Q: The target is a bacterial CdiA-CT RNase A domain-containing protein.

Target sequence: MVNKTIVSRFTGDPPLDEGVCRKIAGGPLYPVAEVQALLTGLGAQAVRAWTNKCQRDMQKWSLDTDDLCELLQIALQSGRFRGAEWCVQHPNGPWAACDAYSLVRREWIANARKEMGIGYYIKFAIAKTGKLLLVVSCHPWEDRR

Starting minibinder: QSILDVITPEEIQRAPQAVKRDPKDPLVRAFRAAFRRYMDSGLKSERDRQELIRAKDALLAAQ

The two are predicted to dock like this:
């Protein structure tokens, strides 16, 4: 029996260590409509920057919790599912099974003085309680194809 | 028990537009308050469930 702490609603067997393949076949793990319901019904209170990585992403790119909520809504409305994988909050856990999406948000770019489509990558899980979205990473992203 | 038993996928597609347009709308605020109360009950309070249904129906009817 593996004694790993899992805090996502989707459960299973996280990898034995961080170097092992973390990919989860199939997906999305979380129904799009359910994630949309949480975002709509709870707004920015539905969203938590759960990892140091996500917090660093937000600082680097000047994103706040409202940005995360909006980016998730766009990802679920018009983005692309990119896969699912196990993620860890800290080196020894706890673990969350996460969905990843890419999306494009139209943003006013002040120094270019025009609106541009900015690509993003966002990775999240529904928490075990079902009341919260745990965001693991969120950063600009280029679609290679 | 799922929140989707109360608000259908089709309805959730309509609700985000109202919330995005004016989050201070009294109907939006009532919907969000009822949503939070039902979620806080662990999806177990029938009273909170019925209040959420009423708030959702009112919000969607106003669009």
């Amino acid at each position: 029996m593996v004694n790993k702490t899992i805090v996502s609603r989707f459960t299973g067997d996280p990898p034995l260590d961080e170097g092992v393949c973390r990919k989860i076949a199939g997906g999305p793990l979380y129904p799009v409509a359910e994630v949309q319901a949480l975002l709509t019904g709870l707004g920015a209170q539905a969203v938590r920057a759960w990892t140091n990585k996500c917090q660093r992403d937000m600082q680097k790119w000047s994103l706040d919790t409202d940005d995360l909520c909006e980016l998730l809504q766009i990802a679920l409305q018009s983005g692309r599912f990119r896969g699912a994988e196990w993620c860890v909050q800290h080196p020894n856990g706890p673990w969350a099974a996460c969905d990843a999406y890419s999306l494009v948000r139209r943003e006013w770019i002040a120094n270019a003085r025009k609106e541009m489509g900015i690509g993003y990558y966002i990775k999240f899980a529904i928490a075990k309680t079902g009341k919260l979205l745990l965001v693991v990473s969120c950063h600009p992203w280029e679609d290679r194809r | 028990q799922s929140i989707l038993d109360v608000i259908t996928p089709e309805e959730i597609q309509r609700a985000p537009q109202a919330v995005k347009r004016d989050p201070k709308d009294p109907l939006v605020r009532a919907f969000r308050a009822a949503f939070r109360r039902y979620m806080d009950s662990g999806l177990k309070s029938e009273r909170d469930r019925q209040e959420l249904i009423r708030a959702k129906d009112a919000l969607l009817a106003a669009q």

A: All structures and binding effects here are computed predictions, not measurements.

Q: Suppose the first step introduces Ala15Leu into the binder. What happens to binding?

A: Predicted binding increases, making this the current lead. Position 15, in the binder's first helix, only grazes target Thr40 with either residue. Leucine offers more hydrophobic surface, but the contacts don't explain the gain.

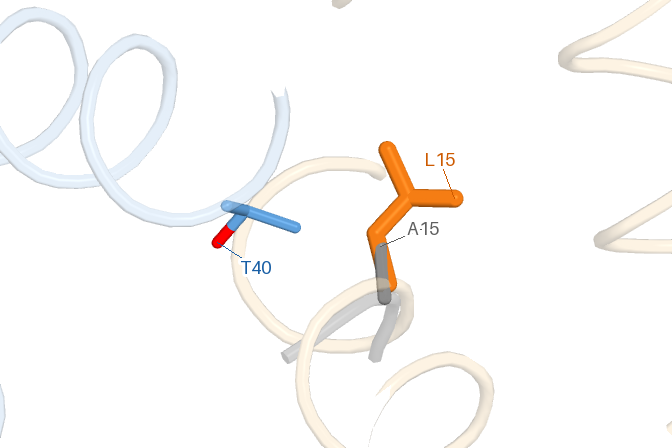
Ala15Leu, with the old side chain gray, the new one orange and target Thr40 blue. These views use one predicted model apiece and draw its polar contacts as dashes; some don't hold up in repeat predictions, and the text doesn't count them.

Q: Does Ile12Val + Leu43Met improve on the current lead?

A: Yes, modelled binding improves, and both mutations carry forward. In the first helix, the smaller valine keeps isoleucine's packing against target Ala33, Gln36 and Ala37. Loop residue Met43 brushes target Arg9 and Thr129, where leucine had no lasting contact, and binder Ser2 gains a hydrogen bond to target Glu34. Neither mutation can be credited alone.

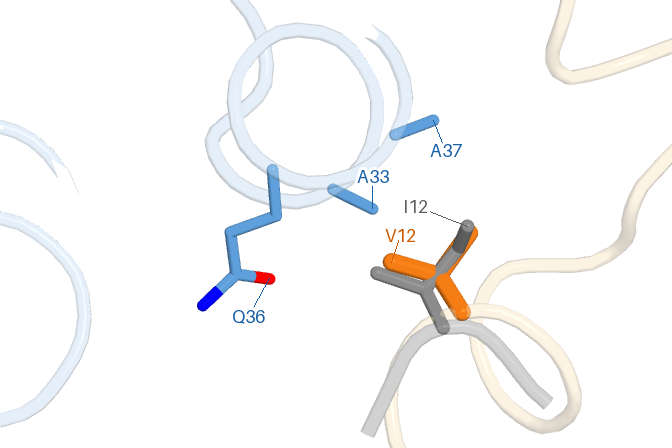
Ile12Val beside target Ala33, Gln36 and Ala37.

Q: True or false: with Met39Lys, the design binds less well than the current lead.

A: True, it is predicted to bind far less well. Met39, in the second helix, rests against target Lys131, whereas lysine hydrogen-bonds to the backbone of target Gly130. The binder's Ser2 bond also disappears. Replacing hydrophobic packing with a positive charge near the target's lysine is plausibly the problem.

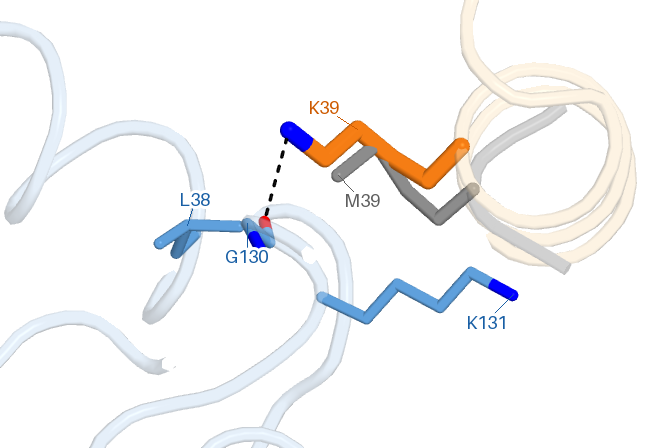
Met39Lys beside target Leu38, Gly130 and Lys131.

Q: What does Asp25Ser do to the strength of the complex?

A: Nothing notable in the prediction, so Asp25 stays. Neither residue at this loop position makes sustained contact with the target, which may explain the indifference.

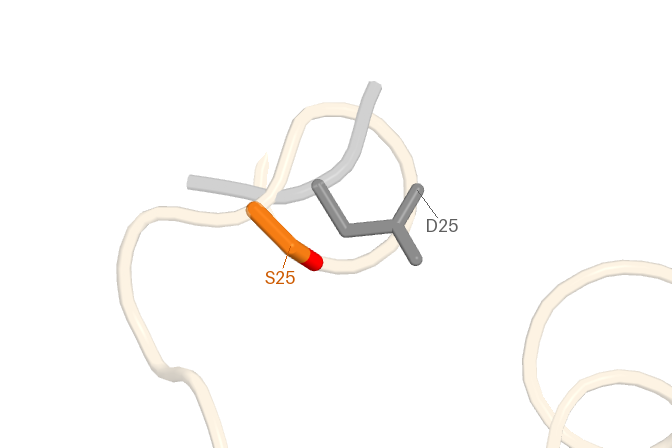
Asp25Ser, with no target residue near enough to show.

Q: If I introduce Leu4Ile, what happens to binding?

A: Computed binding decreases, so Leu4 remains. Both isomers lie against target Ala33 and Glu34 from a loop near the binder's N-terminus. Isoleucine branches closer to the backbone, but the contacts reveal no cause for the loss.

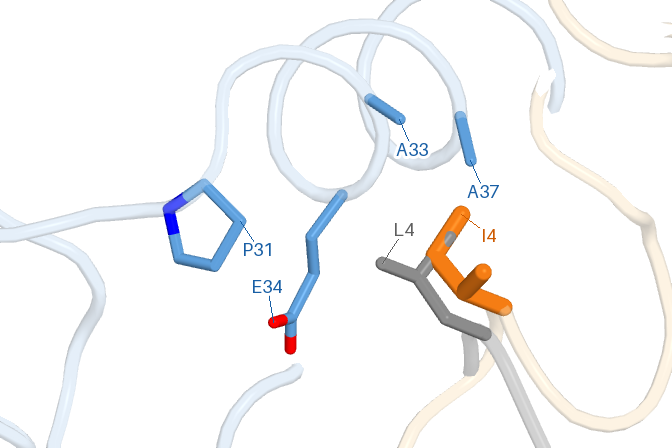
Leu4Ile beside target Pro31, Ala33, Glu34 and Ala37.

Q: Compared with the current lead, does Pro16Tyr bind better?

A: Yes, predicted binding improves, and this becomes the current lead. Proline, in the first helix, only skims target Thr40, while tyrosine packs against target Gln73 and Gln77. Binder Gln13 gains a hydrogen bond to that same Gln77, though Val12 loses target Ala33. The larger ring probably helps by extending the interface.

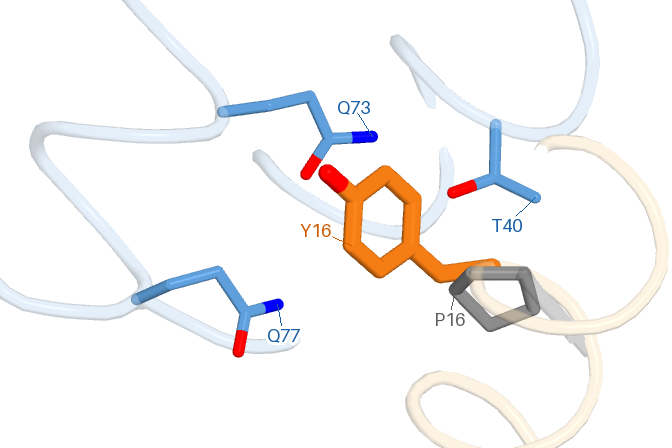
Pro16Tyr beside target Thr40, Gln73 and Gln77.

Q: True or false: Leu4Met + Arg32Met weakens binding.

A: False; it is expected to bind about as well, and the pair is set aside. Met4 keeps leucine's contacts with target Ala33 and Glu34. In the second helix, Met32 still lies against target Gly41 but cannot make arginine's hydrogen bond to the backbone of target Thr40.

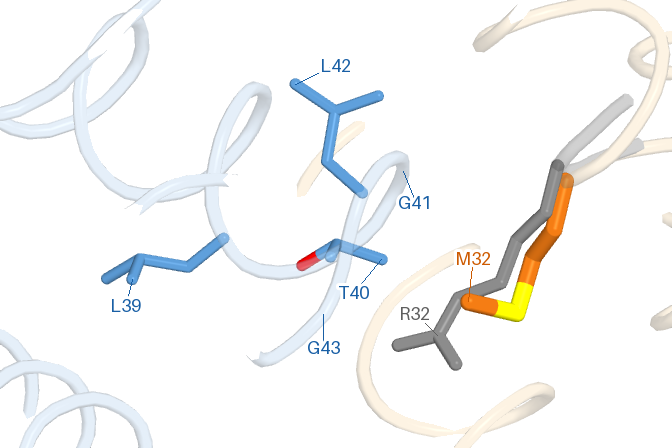
Arg32Met beside target Thr40, Gly41 and their neighbours.

Q: What does Arg32Leu alone do to the complex?

A: Its modelled strength hardly changes, so Arg32 stays. Leucine also covers target Gly41 and gives up the bond to Thr40, suggesting that bond is dispensable. Binder Tyr16 and Phe35 lose contact with target Gln77 and Leu38, respectively, without evident cost.

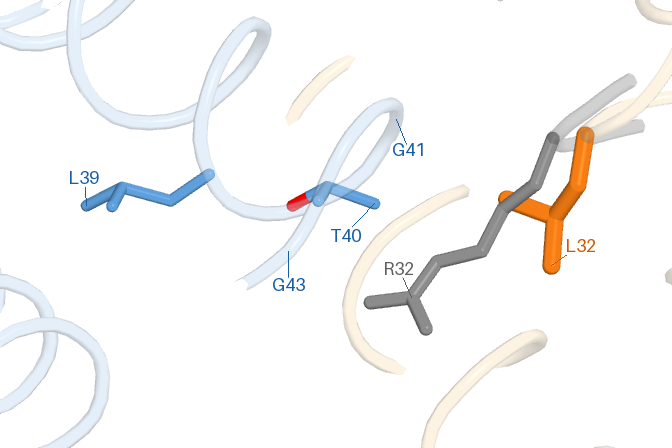
Arg32Leu beside target Leu39, Thr40, Gly41 and Gly43.

Q: Suppose the next step is Val12Leu + Arg32Gln. What happens?

A: Predicted binding stays put, as does the current lead. Leu12 adds target Ala33 and Thr40 to valine's contacts, and Gln32 reproduces arginine's backbone bond and packing. However, binder Pro9 and Val19 lose their contacts with Ala33 and Thr40 of the target, so the packing may simply be redistributed.

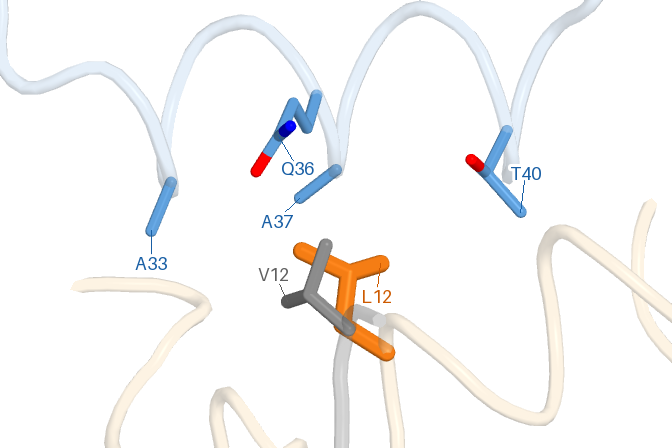
Val12Leu beside target Ala33, Gln36, Ala37 and Thr40.

Q: With Tyr16 now in the binder, does Leu4Ile improve binding?

A: No, computed binding is on a par, and Leu4 is kept. Either residue again meets target Ala33 and Glu34. The earlier penalty doesn't recur, so it may depend on the surrounding sequence.

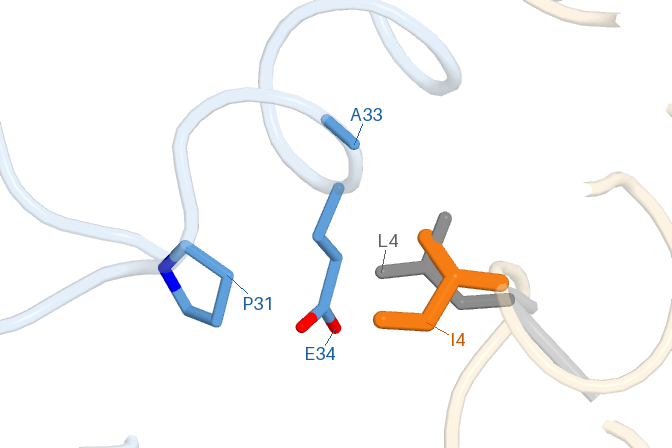
Leu4Ile beside target Pro31, Ala33 and Glu34.

Q: True or false: Leu15Tyr binds less well than the current lead.

A: True, and the predicted loss is large. Tyrosine presses against target Thr40, which leucine only grazes, and binder Tyr16 joins it there. Meanwhile, binder Val19 loses that threonine and Gln13 loses its bond to target Gln77. The bulky ring may disturb how its neighbours fit.

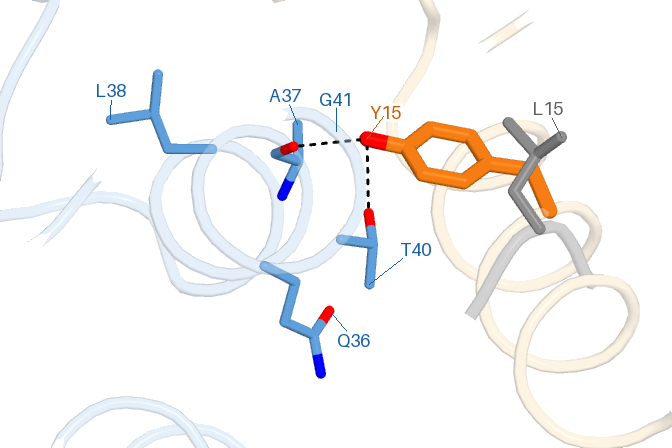
Leu15Tyr beside target Gln36, Ala37, Leu38, Thr40 and Gly41.

Q: How does Leu15Ile + Phe31Trp affect the strength of the complex?

A: No notable change is predicted, and neither mutation is kept. Ile15 brushes target Thr40 as leucine does. In the second helix, Trp31 retains phenylalanine's contact with target Gly41 and also reaches Thr40, with no apparent benefit in this pairing.

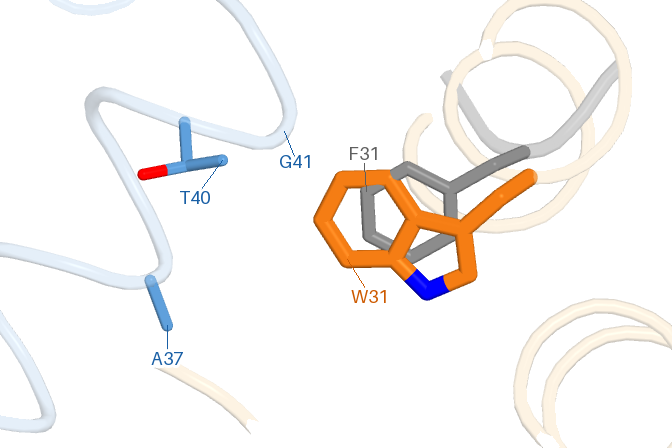
Phe31Trp beside target Ala37, Thr40 and Gly41.

Q: What happens to binding if I introduce Ile7Leu?

A: Modelled binding holds level, so Ile7 stays. This loop position goes from no stable contact to a light touch on target Ala37, probably too little to matter.

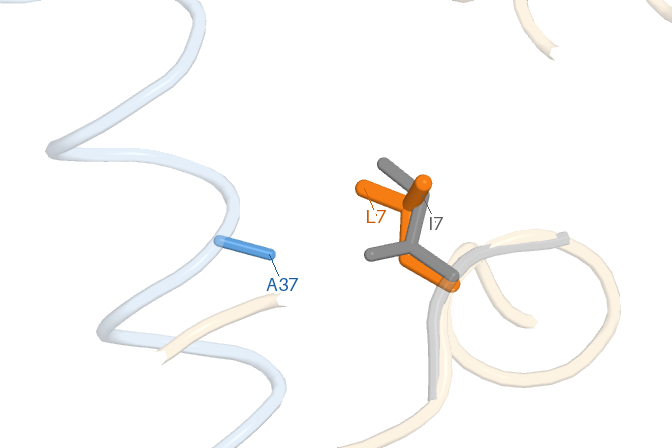
Ile7Leu beside target Ala37.

Q: Does Arg32Gln by itself improve on the current lead?

A: No, expected binding is comparable, and Arg32 remains. Glutamine's amide preserves the hydrogen bond to the backbone of target Thr40, and the side chain still covers Gly41. A positive charge seems unnecessary here.

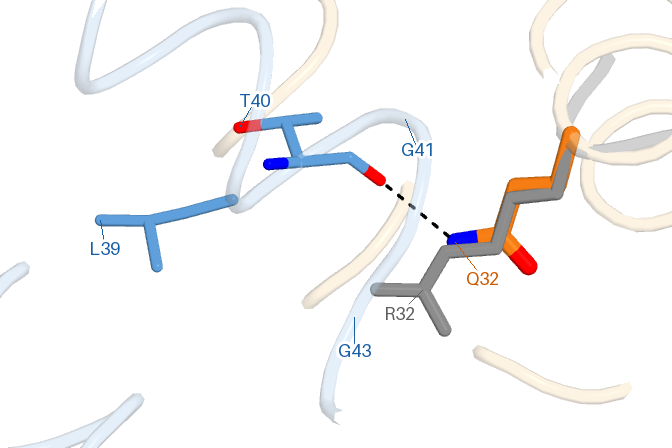
Arg32Gln beside target Leu39, Thr40, Gly41 and Gly43.

Q: True or false: with Leu4Gln + Leu15Gln, the design no longer binds as well.

A: True, predicted binding is far worse. The leucines pack against target Ala33 and Glu34 and graze Thr40, respectively, but the variant cannot be placed reliably, so its contacts are unknown. Polar replacements may undermine the interface or the binder's own fold, and neither can be blamed alone.

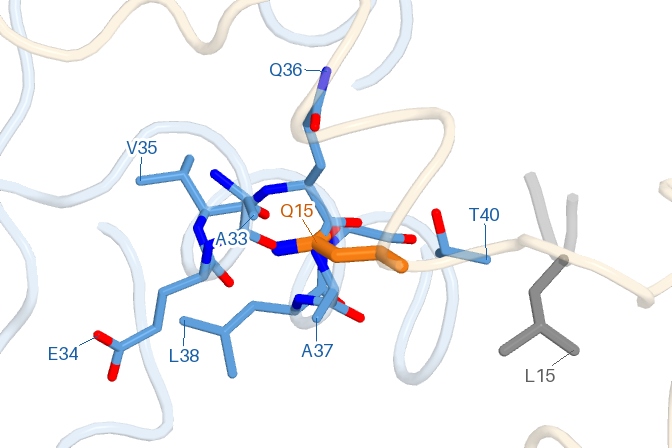
Leu15Gln, overlaid on the earlier design's pose, beside target Ala33 through Thr40.

Q: What does Leu15Phe + Phe35Ala do to the complex?

A: It weakens it in the prediction, so the current lead stands. Phe15, like leucine, only skims target Thr40. Phe35, in the second helix, spans target Ala37, Leu38, Gly41 and Leu42, while alanine keeps only Gly41. New contacts from the binder's first three residues don't make up the difference. Lost aromatic packing is a plausible cause, though Phe15 may contribute.

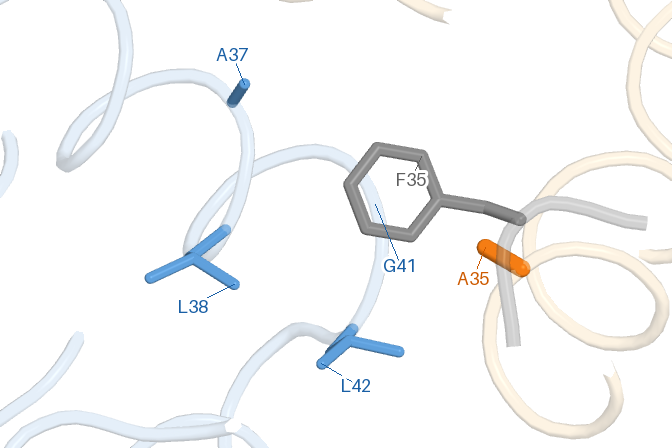
Phe35Ala beside target Ala37, Leu38, Gly41 and Leu42.

Q: Which design is best overall?

A: The one carrying Ile12Val + Ala15Leu + Pro16Tyr + Leu43Met. It is predicted to bind far better than the start, with a confidently modelled interface.

Final sequence: QSILDVITPEEVQRLYQAVKRDPKDPLVRAFRAAFRRYMDSGMKSERDRQELIRAKDALLAAQ

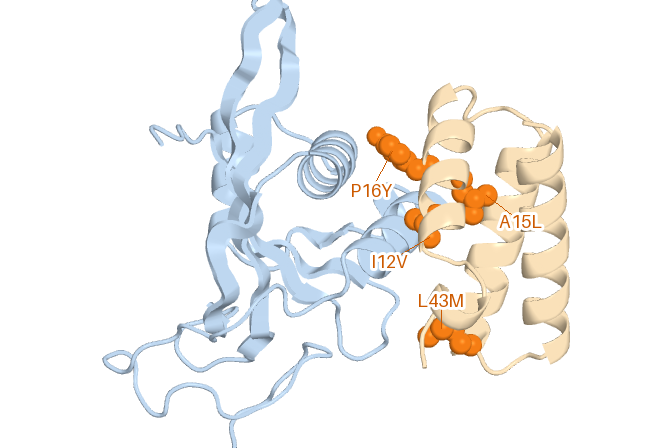
The final complex, with the target pale blue, the binder pale orange and the mutated side chains as orange spheres.

Q: What does this target want from a binder?

A: The predictions favor hydrophobic coverage of the target helix from Ala33 to Leu42, supplied by binder Leu4, Pro9, Val12, Val19, Phe31 and Phe35. They also favor leucine at binder position 15, tyrosine at 16 reaching target Gln73 and Gln77, and methionine at 39 against target Lys131.

Polar contacts complete the modelled interface, though no step mutates these residues: binder Gln13 bonds to target Gln36 and Gln77, Arg36 bonds to target Gln45, and Asp40 forms a salt bridge with target Lys131. Binder position 32 accepts charged, polar or hydrophobic side chains that cover target Gly41.

The predictions argue against lysine at 39, tyrosine at 15, glutamines at both 4 and 15, and Leu15Phe + Phe35Ala. Isoleucine at 4 is neutral at best.